# Mutating a minibinder against a Saprospiraceae DUF4296 protein

The target is a DUF4296 domain-containing protein from a Saprospiraceae bacterium, and the sequence shown may be just one domain of it.

Target sequence: MKLLPVFILIALSLWQPGCSEPPPNPCVESLRQRDSILLARADSLLRLRDTLPGETYLSNLEQMRAEEQRLFLDVQECDFGKDLASYNYWYRGRLKFPGKLRQELYRLKPEMEER

Its site is mostly helical, mixing aromatic residues (F72, Y87, Y91, F97, Y106) with basic ones (R92, K96, R102, K109). The binder is an 86-residue miniprotein.

Starting binder: SEEEKMLAALEKLRKKLEALIDAFPEPSADEIKLVKKIVVVKYAIDDAILKMQINELPLEEAIALYKKGEKLAEEAEEVLEEAAKQ

Predicted structure:
Amino acid sequence: MKLLPVFILIALSLWQPGCSEPPPNPCVESLRQRDSILLARADSLLRLRDTLPGETYLSNLEQMRAEEQRLFLDVQECDFGKDLASYNYWYRGRLKFPGKLRQELYRLKPEMEER
Amino acid sequence: SEEEKMLAALEKLRKKLEALIDAFPEPSADEIKLVKKIVVVKYAIDDAILKMQINELPLEEAIALYKKGEKLAEEAEEVLEEAAKQ
Repeated sequence: MKLLPVFILIALSLWQPGCSEPPPNPCVESLRQRDSILLARADSLLRLRDTLPGETYLSNLEQMRAEEQRLFLDVQECDFGKDLASYNYWYRGRLKFPGKLRQELYRLKPEMEER
Repeated sequence: SEEEKMLAALEKLRKKLEALIDAFPEPSADEIKLVKKIVVVKYAIDDAILKMQINELPLEEAIALYKKGEKLAEEAEEVLEEAAKQ
């Protein structure tokens, strides 16, 4: 019969953002946006392998690889709190596995060094 | 063939660290700190494996990285063993 405390708690939850989870730290959204942009740029570069001069292609790979390394350092500085989705995306996904840029760069290095 | 043996050891350790990362799907705050260390070292092991395949990594650096990864793997196994007693 007395449900006023429950209604107040439910109402406060309903007036917050539509998630049942706490708001993410500001770095979470920024990191995901940077990753999305980087991945799109990486895919575009990889498709230009046969179009770009080899030296230009390698230089762009190295630049993007450096950007990826910087992104991963910033990920390590971000506190995800209880955000399991971000934890899984970064630590059980992106950082756990070798990336396309890293694999492509090391595929090319012996060939370029012989030249 | 010391480089070939170390490369095989690093590949085996890489698989072990990958499995240990997956052993913490809903980690506590302390477990997150451990997993972050494992992921950083595993990331370096991935680079080391690629570098050794193109003869760009000194054996001494590979050995040092292997020892660091093995120590973290032991630490993670101890955490999992302690959790299993609960």

All structures and outcomes here are a model's predictions, plausible but never checked by measurement. Each step mutates the running best and is compared with it. Mutated positions always belong to the binder.

## P25E and S28T

Q: In a binder loop, P25 grazes target L84, Y87, N88 and R92, while S28 has no lasting contact. Are P25E and S28T together a predicted gain, loss or wash?

A: A gain, and both carry forward. The new residues touch much what the old ones did, but binder V35 now meets target Y91. The loop may settle differently, though this step cannot separate the mutations.

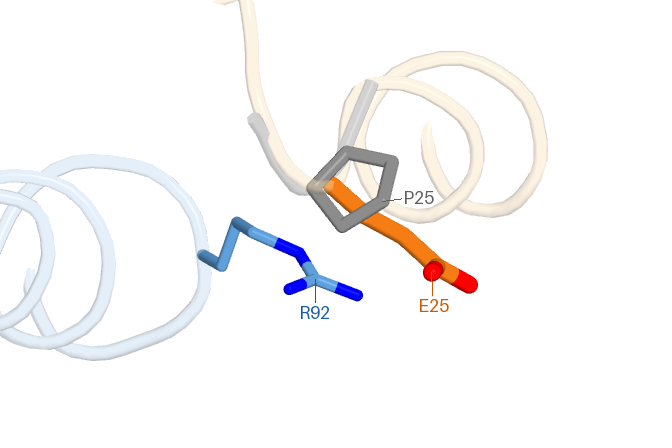
P25E near target R92, with the old side chain gray, the new one orange and target residues blue. In every panel, a dashed line is a polar contact in that particular model; only those that persist from model to model count as bonds in the text.

## D46N

Q: D46, in the binder's second helix, lies lightly against target K96, P98, R102 and Y106. What does D46N do to predicted affinity?

A: It lowers it sharply. Asparagine hydrogen-bonds to target Y106, but this basic neighborhood probably prefers a negative charge.

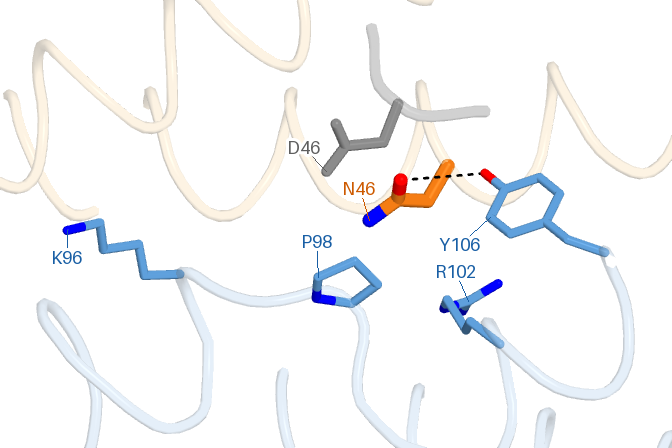
D46N with target K96, P98, R102 and Y106.

## E25N and D46V

Q: Binder E25 skims the target around R92, and D46 around R102. Do E25N and D46V tend to improve or spoil modelled binding?

A: They tend to spoil it. N25 still only skims, and V46 has no stable partner. Removing acids near arginines may be the cost, but either mutation could be responsible.

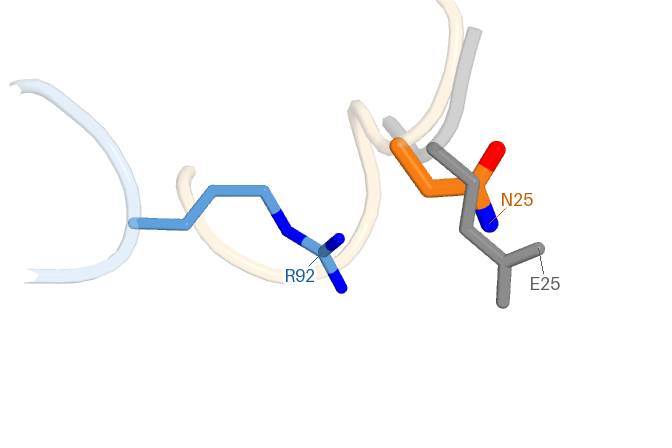
E25N beside target R92.

## V39A

Q: V39, in the second helix, rests on target Y91 and L95. Does V39A damage the predicted interface?

A: No, binding likely benefits, and A39 joins the running best. Alanine keeps Y91 and releases L95, while binder K36, V40 and Y43 gain contacts with target C78, Q76 and Q69, respectively. Less bulk may let the helix seat more closely.

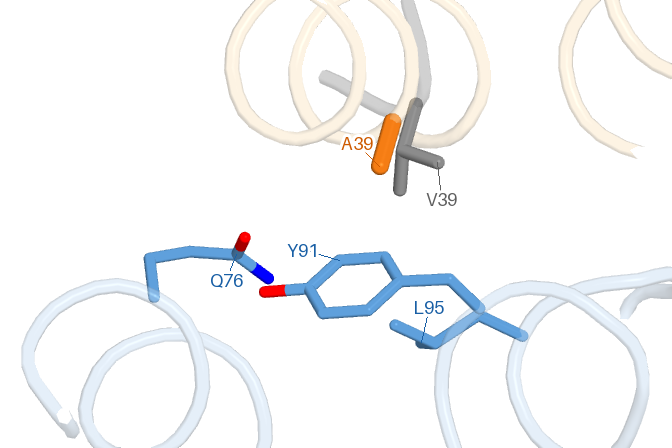
V39A with target Q76, Y91 and L95.

## P27K and L50G

Q: Loop residue P27 leans on target Y87, and helical L50 on target Y106. Is predicted binding gained or reduced with P27K and L50G?

A: Greatly reduced. Neither replacement holds a contact, and the binder shifts position. Both tyrosines lose a nonpolar partner, and glycine may weaken the helix, but the blame cannot be divided.

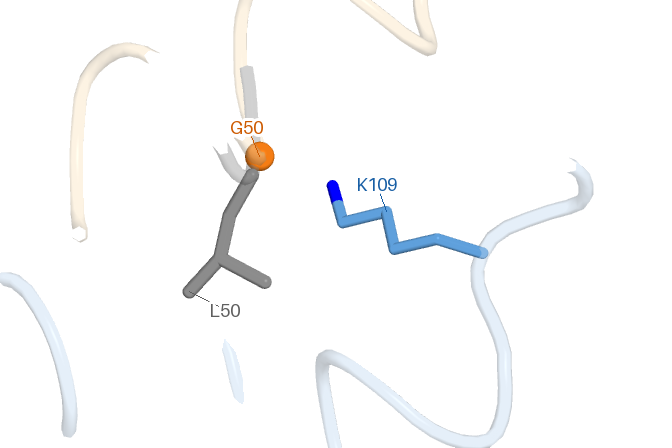
L50G near target K109, with the old binder laid onto the new pose.

## Y43E

Q: Y43, midway along the second helix, lies against target Q69, F72 and R102, and its backbone hydrogen-bonds to R102. Is Y43E expected to bind worse?

A: Yes, worse. Glutamate forms salt bridges with target R65 and R102 and still touches F72, but these apparently cannot replace the ring's broad packing.

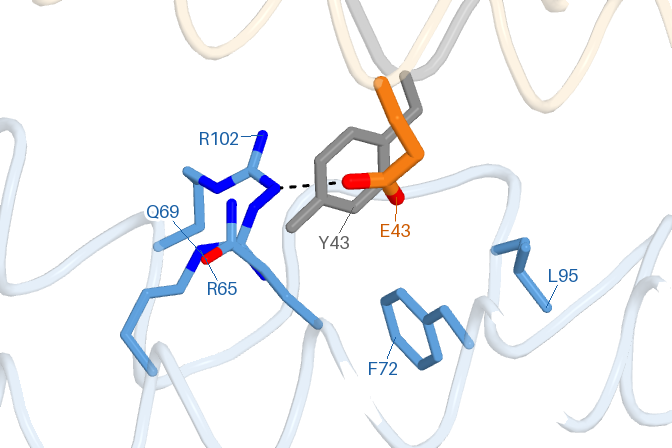
Y43E with target R65, Q69, F72, L95 and R102.

## F24M

Q: Loop residue F24 hydrogen-bonds through its backbone to target Y87. Is F24M a gain, loss or wash in the model?

A: A wash, so F24 stays. Methionine keeps the bond, which needs no aromatic ring.

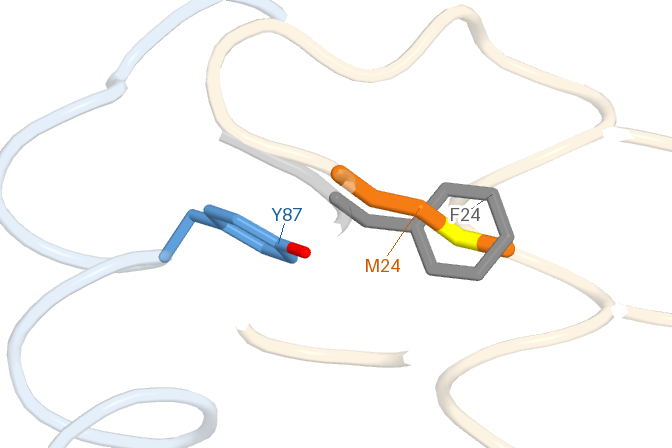
F24M beside target Y87.

## E25L and D46L

Q: In the running best, E25 lies against target R92 and D46 against target P98. What do E25L and D46L do to computed affinity?

A: They lower it. L25 only brushes the target, while L46 contacts F97 and P98. Nonpolar packing seems a poor trade for the acids, though their separate effects are unknown.

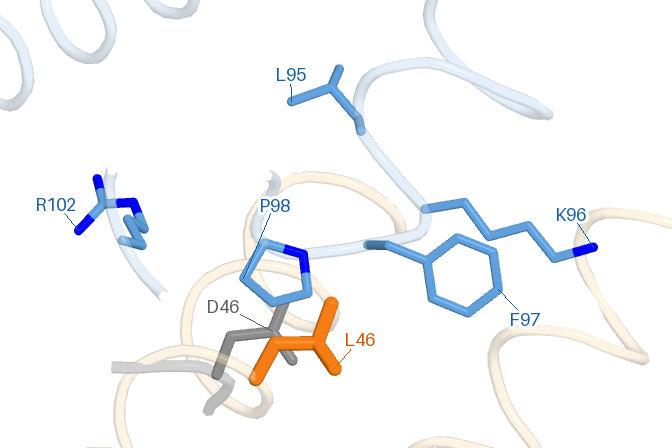
D46L with target L95, K96, F97, P98 and R102.

## E25P

Q: E25P restores the starting proline where glutamate meets target R92, leaving T28 in place. Does it improve or spoil predicted binding?

A: It tends to spoil it. Proline makes only glancing contacts. This suggests E25 contributed to the earlier paired gain, perhaps through its charge or a freer backbone.

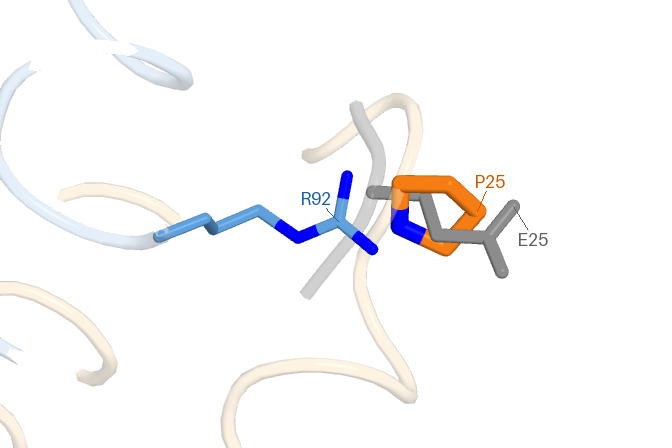
E25P beside target R92.

## K42L

Q: From the second helix, K42 hydrogen-bonds to the backbone of target L95 and K96. Does K42L damage the modelled interface?

A: Yes, binding likely suffers. Leucine finds no lasting partner, and its side chain cannot donate hydrogen bonds to backbone carbonyls as lysine's can.

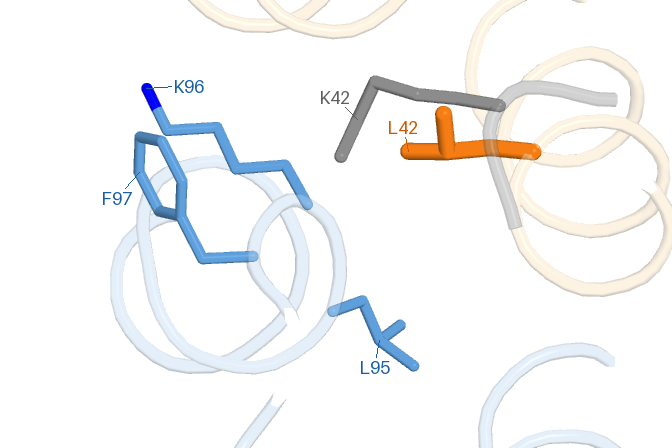
K42L with target L95, K96 and F97.

## F24L and I32H

Q: Target Y87 bonds to binder F24's backbone and touches I32, early in the second helix. Is predicted binding gained or reduced with F24L and I32H?

A: Much reduced. H32 still meets Y87, but L24's backbone bonds to target R92 instead, and binder V35 and K36 lose contacts with target Y91 and C78. This region seems to rearrange, and neither mutation is tested alone.

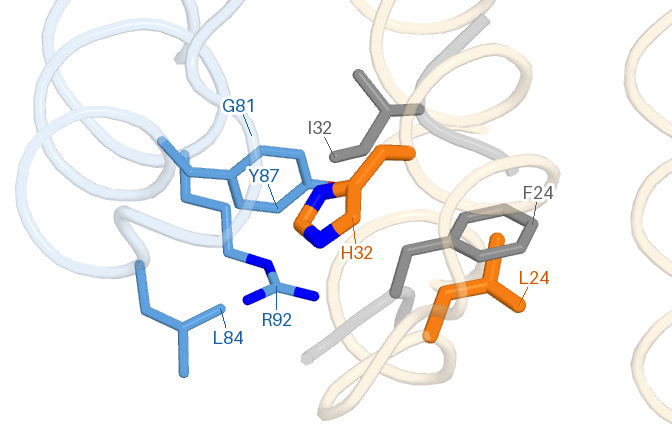
I32H and F24L with target G81, L84, Y87 and R92.

## E56D

Q: E56, in the loop after the second helix, sits near the like charge of target E113. Is E56D predicted to bind worse?

A: No, about equally, and E56 stays. The shorter aspartate has no persistent contact, suggesting that this repulsion costs little overall.

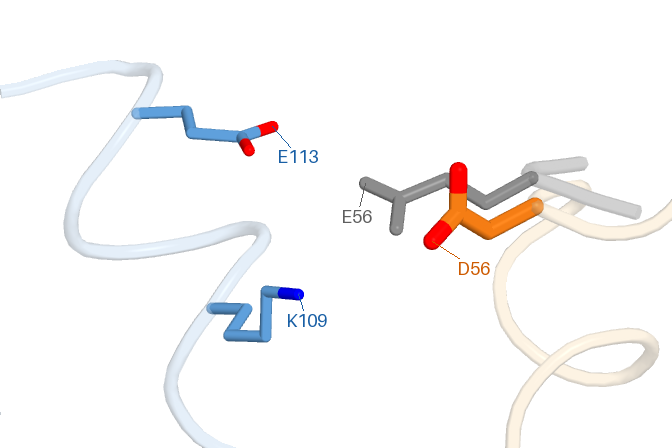
E56D with target K109 and E113.

## R14Y

Q: R14, in the binder's first helix, just reaches target F97 and P98. Is R14Y a predicted gain, loss or wash?

A: A loss. Tyrosine also makes only faint contact, while binder K42 loses its bond to target K96 and binder D47 trades target R102 for R65. The ring may disturb its neighbors.

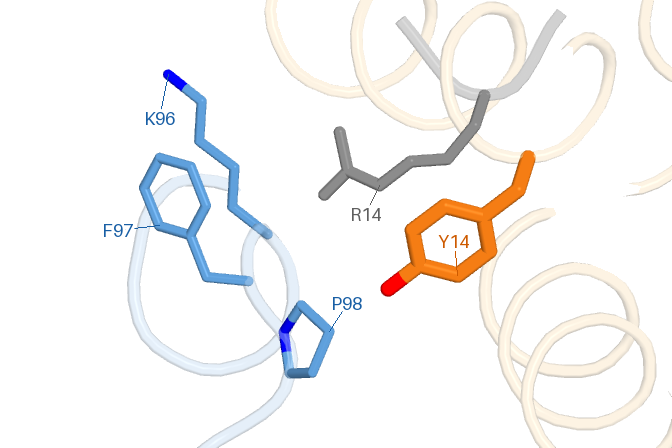
R14Y with target K96, F97 and P98.

## K51I

Q: K51, late in the second helix, lies on target Y106. What does K51I do to modelled affinity?

A: It lowers it greatly. Isoleucine still touches Y106, and although binder Y43 loses target Q69, the contacts do not explain so large a drop.

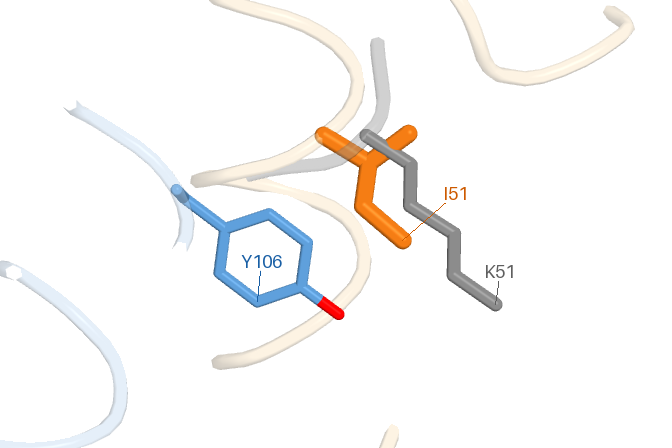
K51I beside target Y106.

## E18Q

Q: E18, in the first helix, touches target K96 and F97 and forms a salt bridge with K96. Does E18Q improve or spoil predicted binding?

A: It tends to improve it, and Q18 carries forward. Glutamine stays against K96 and hydrogen-bonds to target Y91's backbone. An amide can donate a bond where a carboxylate cannot, which may outweigh the lost bridge.

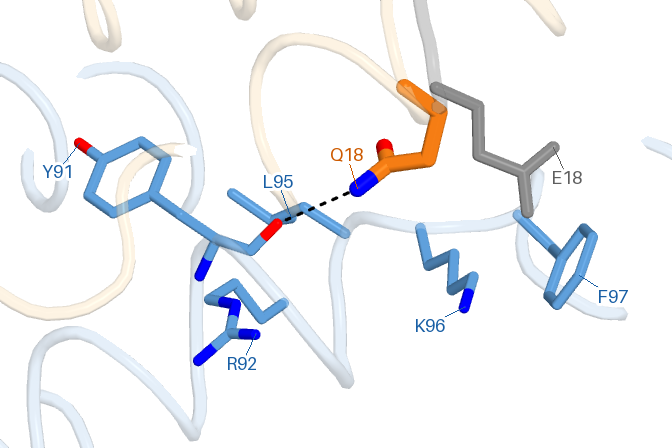
E18Q with target Y91, R92, L95, K96 and F97.

## D47N

Q: D47, in the second helix, forms a salt bridge with target R102. Does D47N damage the computed interface?

A: No, binding likely holds, and D47 stays. Asparagine hydrogen-bonds to R102, which seems enough here, whereas the same swap at position 46 is predicted to be costly.

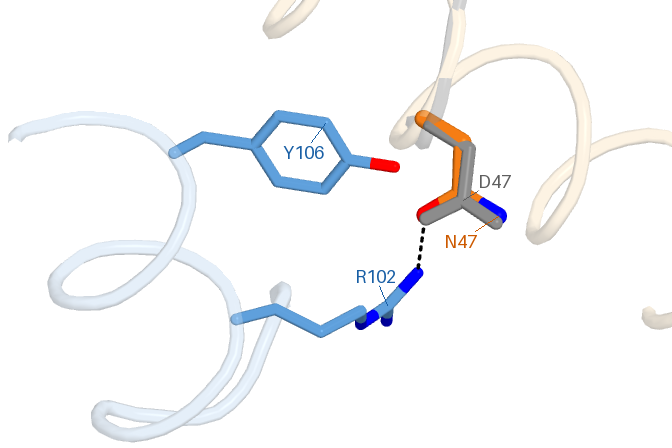
D47N with target R102 and Y106.

## D22W

Q: D22, ending the first helix, pairs with target K96's charge and bonds through its backbone to target R92. Is predicted binding gained or reduced with D22W?

A: Sharply reduced. Tryptophan lies on both residues and adds a bond to R92's backbone, but the salt bridge disappears, as does binder Q18's bond to target Y91. Those polar links probably matter more than added bulk.

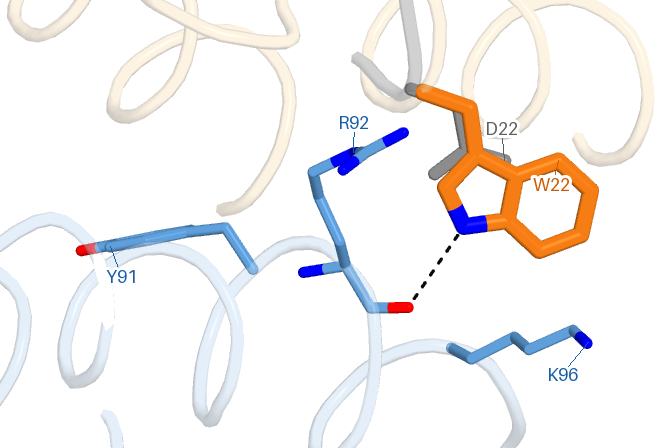
D22W with target Y91, R92 and K96.

## V40I

Q: V40, in the second helix, touches target F72. Is V40I expected to bind worse?

A: No, about equally, so V40 stays. Isoleucine reaches target Q76 too, suggesting room for an extra carbon but little reward.

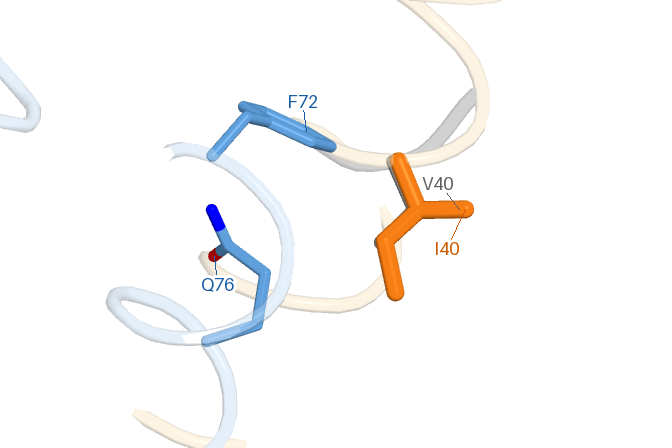
V40I with target F72 and Q76.

## V35I

Q: V35, in the same helix, sits against target Y87 and Y91. Is V35I a predicted gain, loss or wash?

A: A loss. Isoleucine keeps both tyrosines, but binder F24's backbone bond to Y87 vanishes. The larger side chain may crowd this spot.

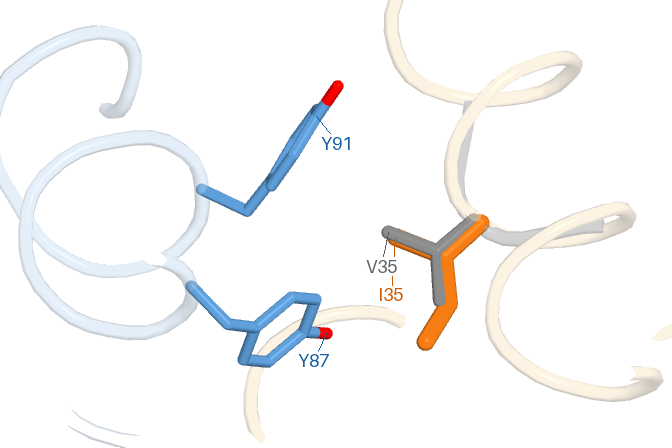
V35I with target Y87 and Y91.

## What this target wants

The best design overall carries E18Q, P25E, S28T and V39A. It is predicted to bind far better than the start, with a confidently modelled interface.

Final binder: SEEEKMLAALEKLRKKLQALIDAFEEPTADEIKLVKKIAVVKYAIDDAILKMQINELPLEEAIALYKKGEKLAEEAEEVLEEAAKQ

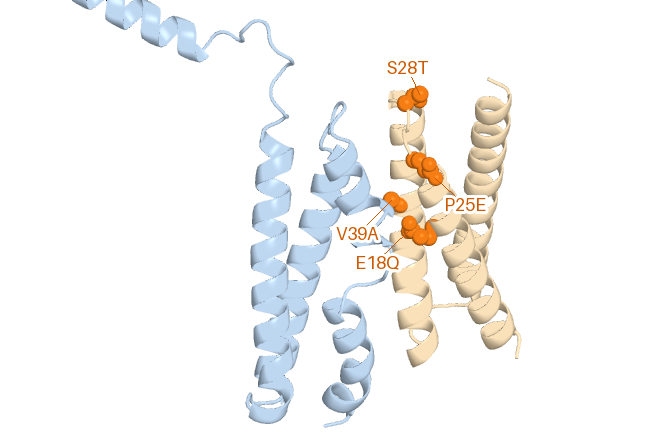
The final complex, with the target pale blue, the binder pale orange and side chains that differ from the start as orange spheres.

The predictions favor compact nonpolar side chains facing target Y87 and Y91, with valine at binder position 35 and alanine at 39. They favor tyrosine at 43, spanning target Q69, F72 and R102, and hydrogen-bond donors at binder Q18 and K42 for the target's backbone at Y91, L95 and K96. Acids suit binder positions 22, 25 and 46, near target K96, R92 and R102.

Binder R14 and K51 are best kept, as are P27, L50, F24 and I32, although the evidence for those four comes from paired mutations. F24M, V40I, D47N and E56D are tolerated without predicted benefit.

The predictions discourage crowding target Y87 and Y91, neutralizing binder D46, and trading the binder's charged side chains for bulky or greasy ones merely to add contact.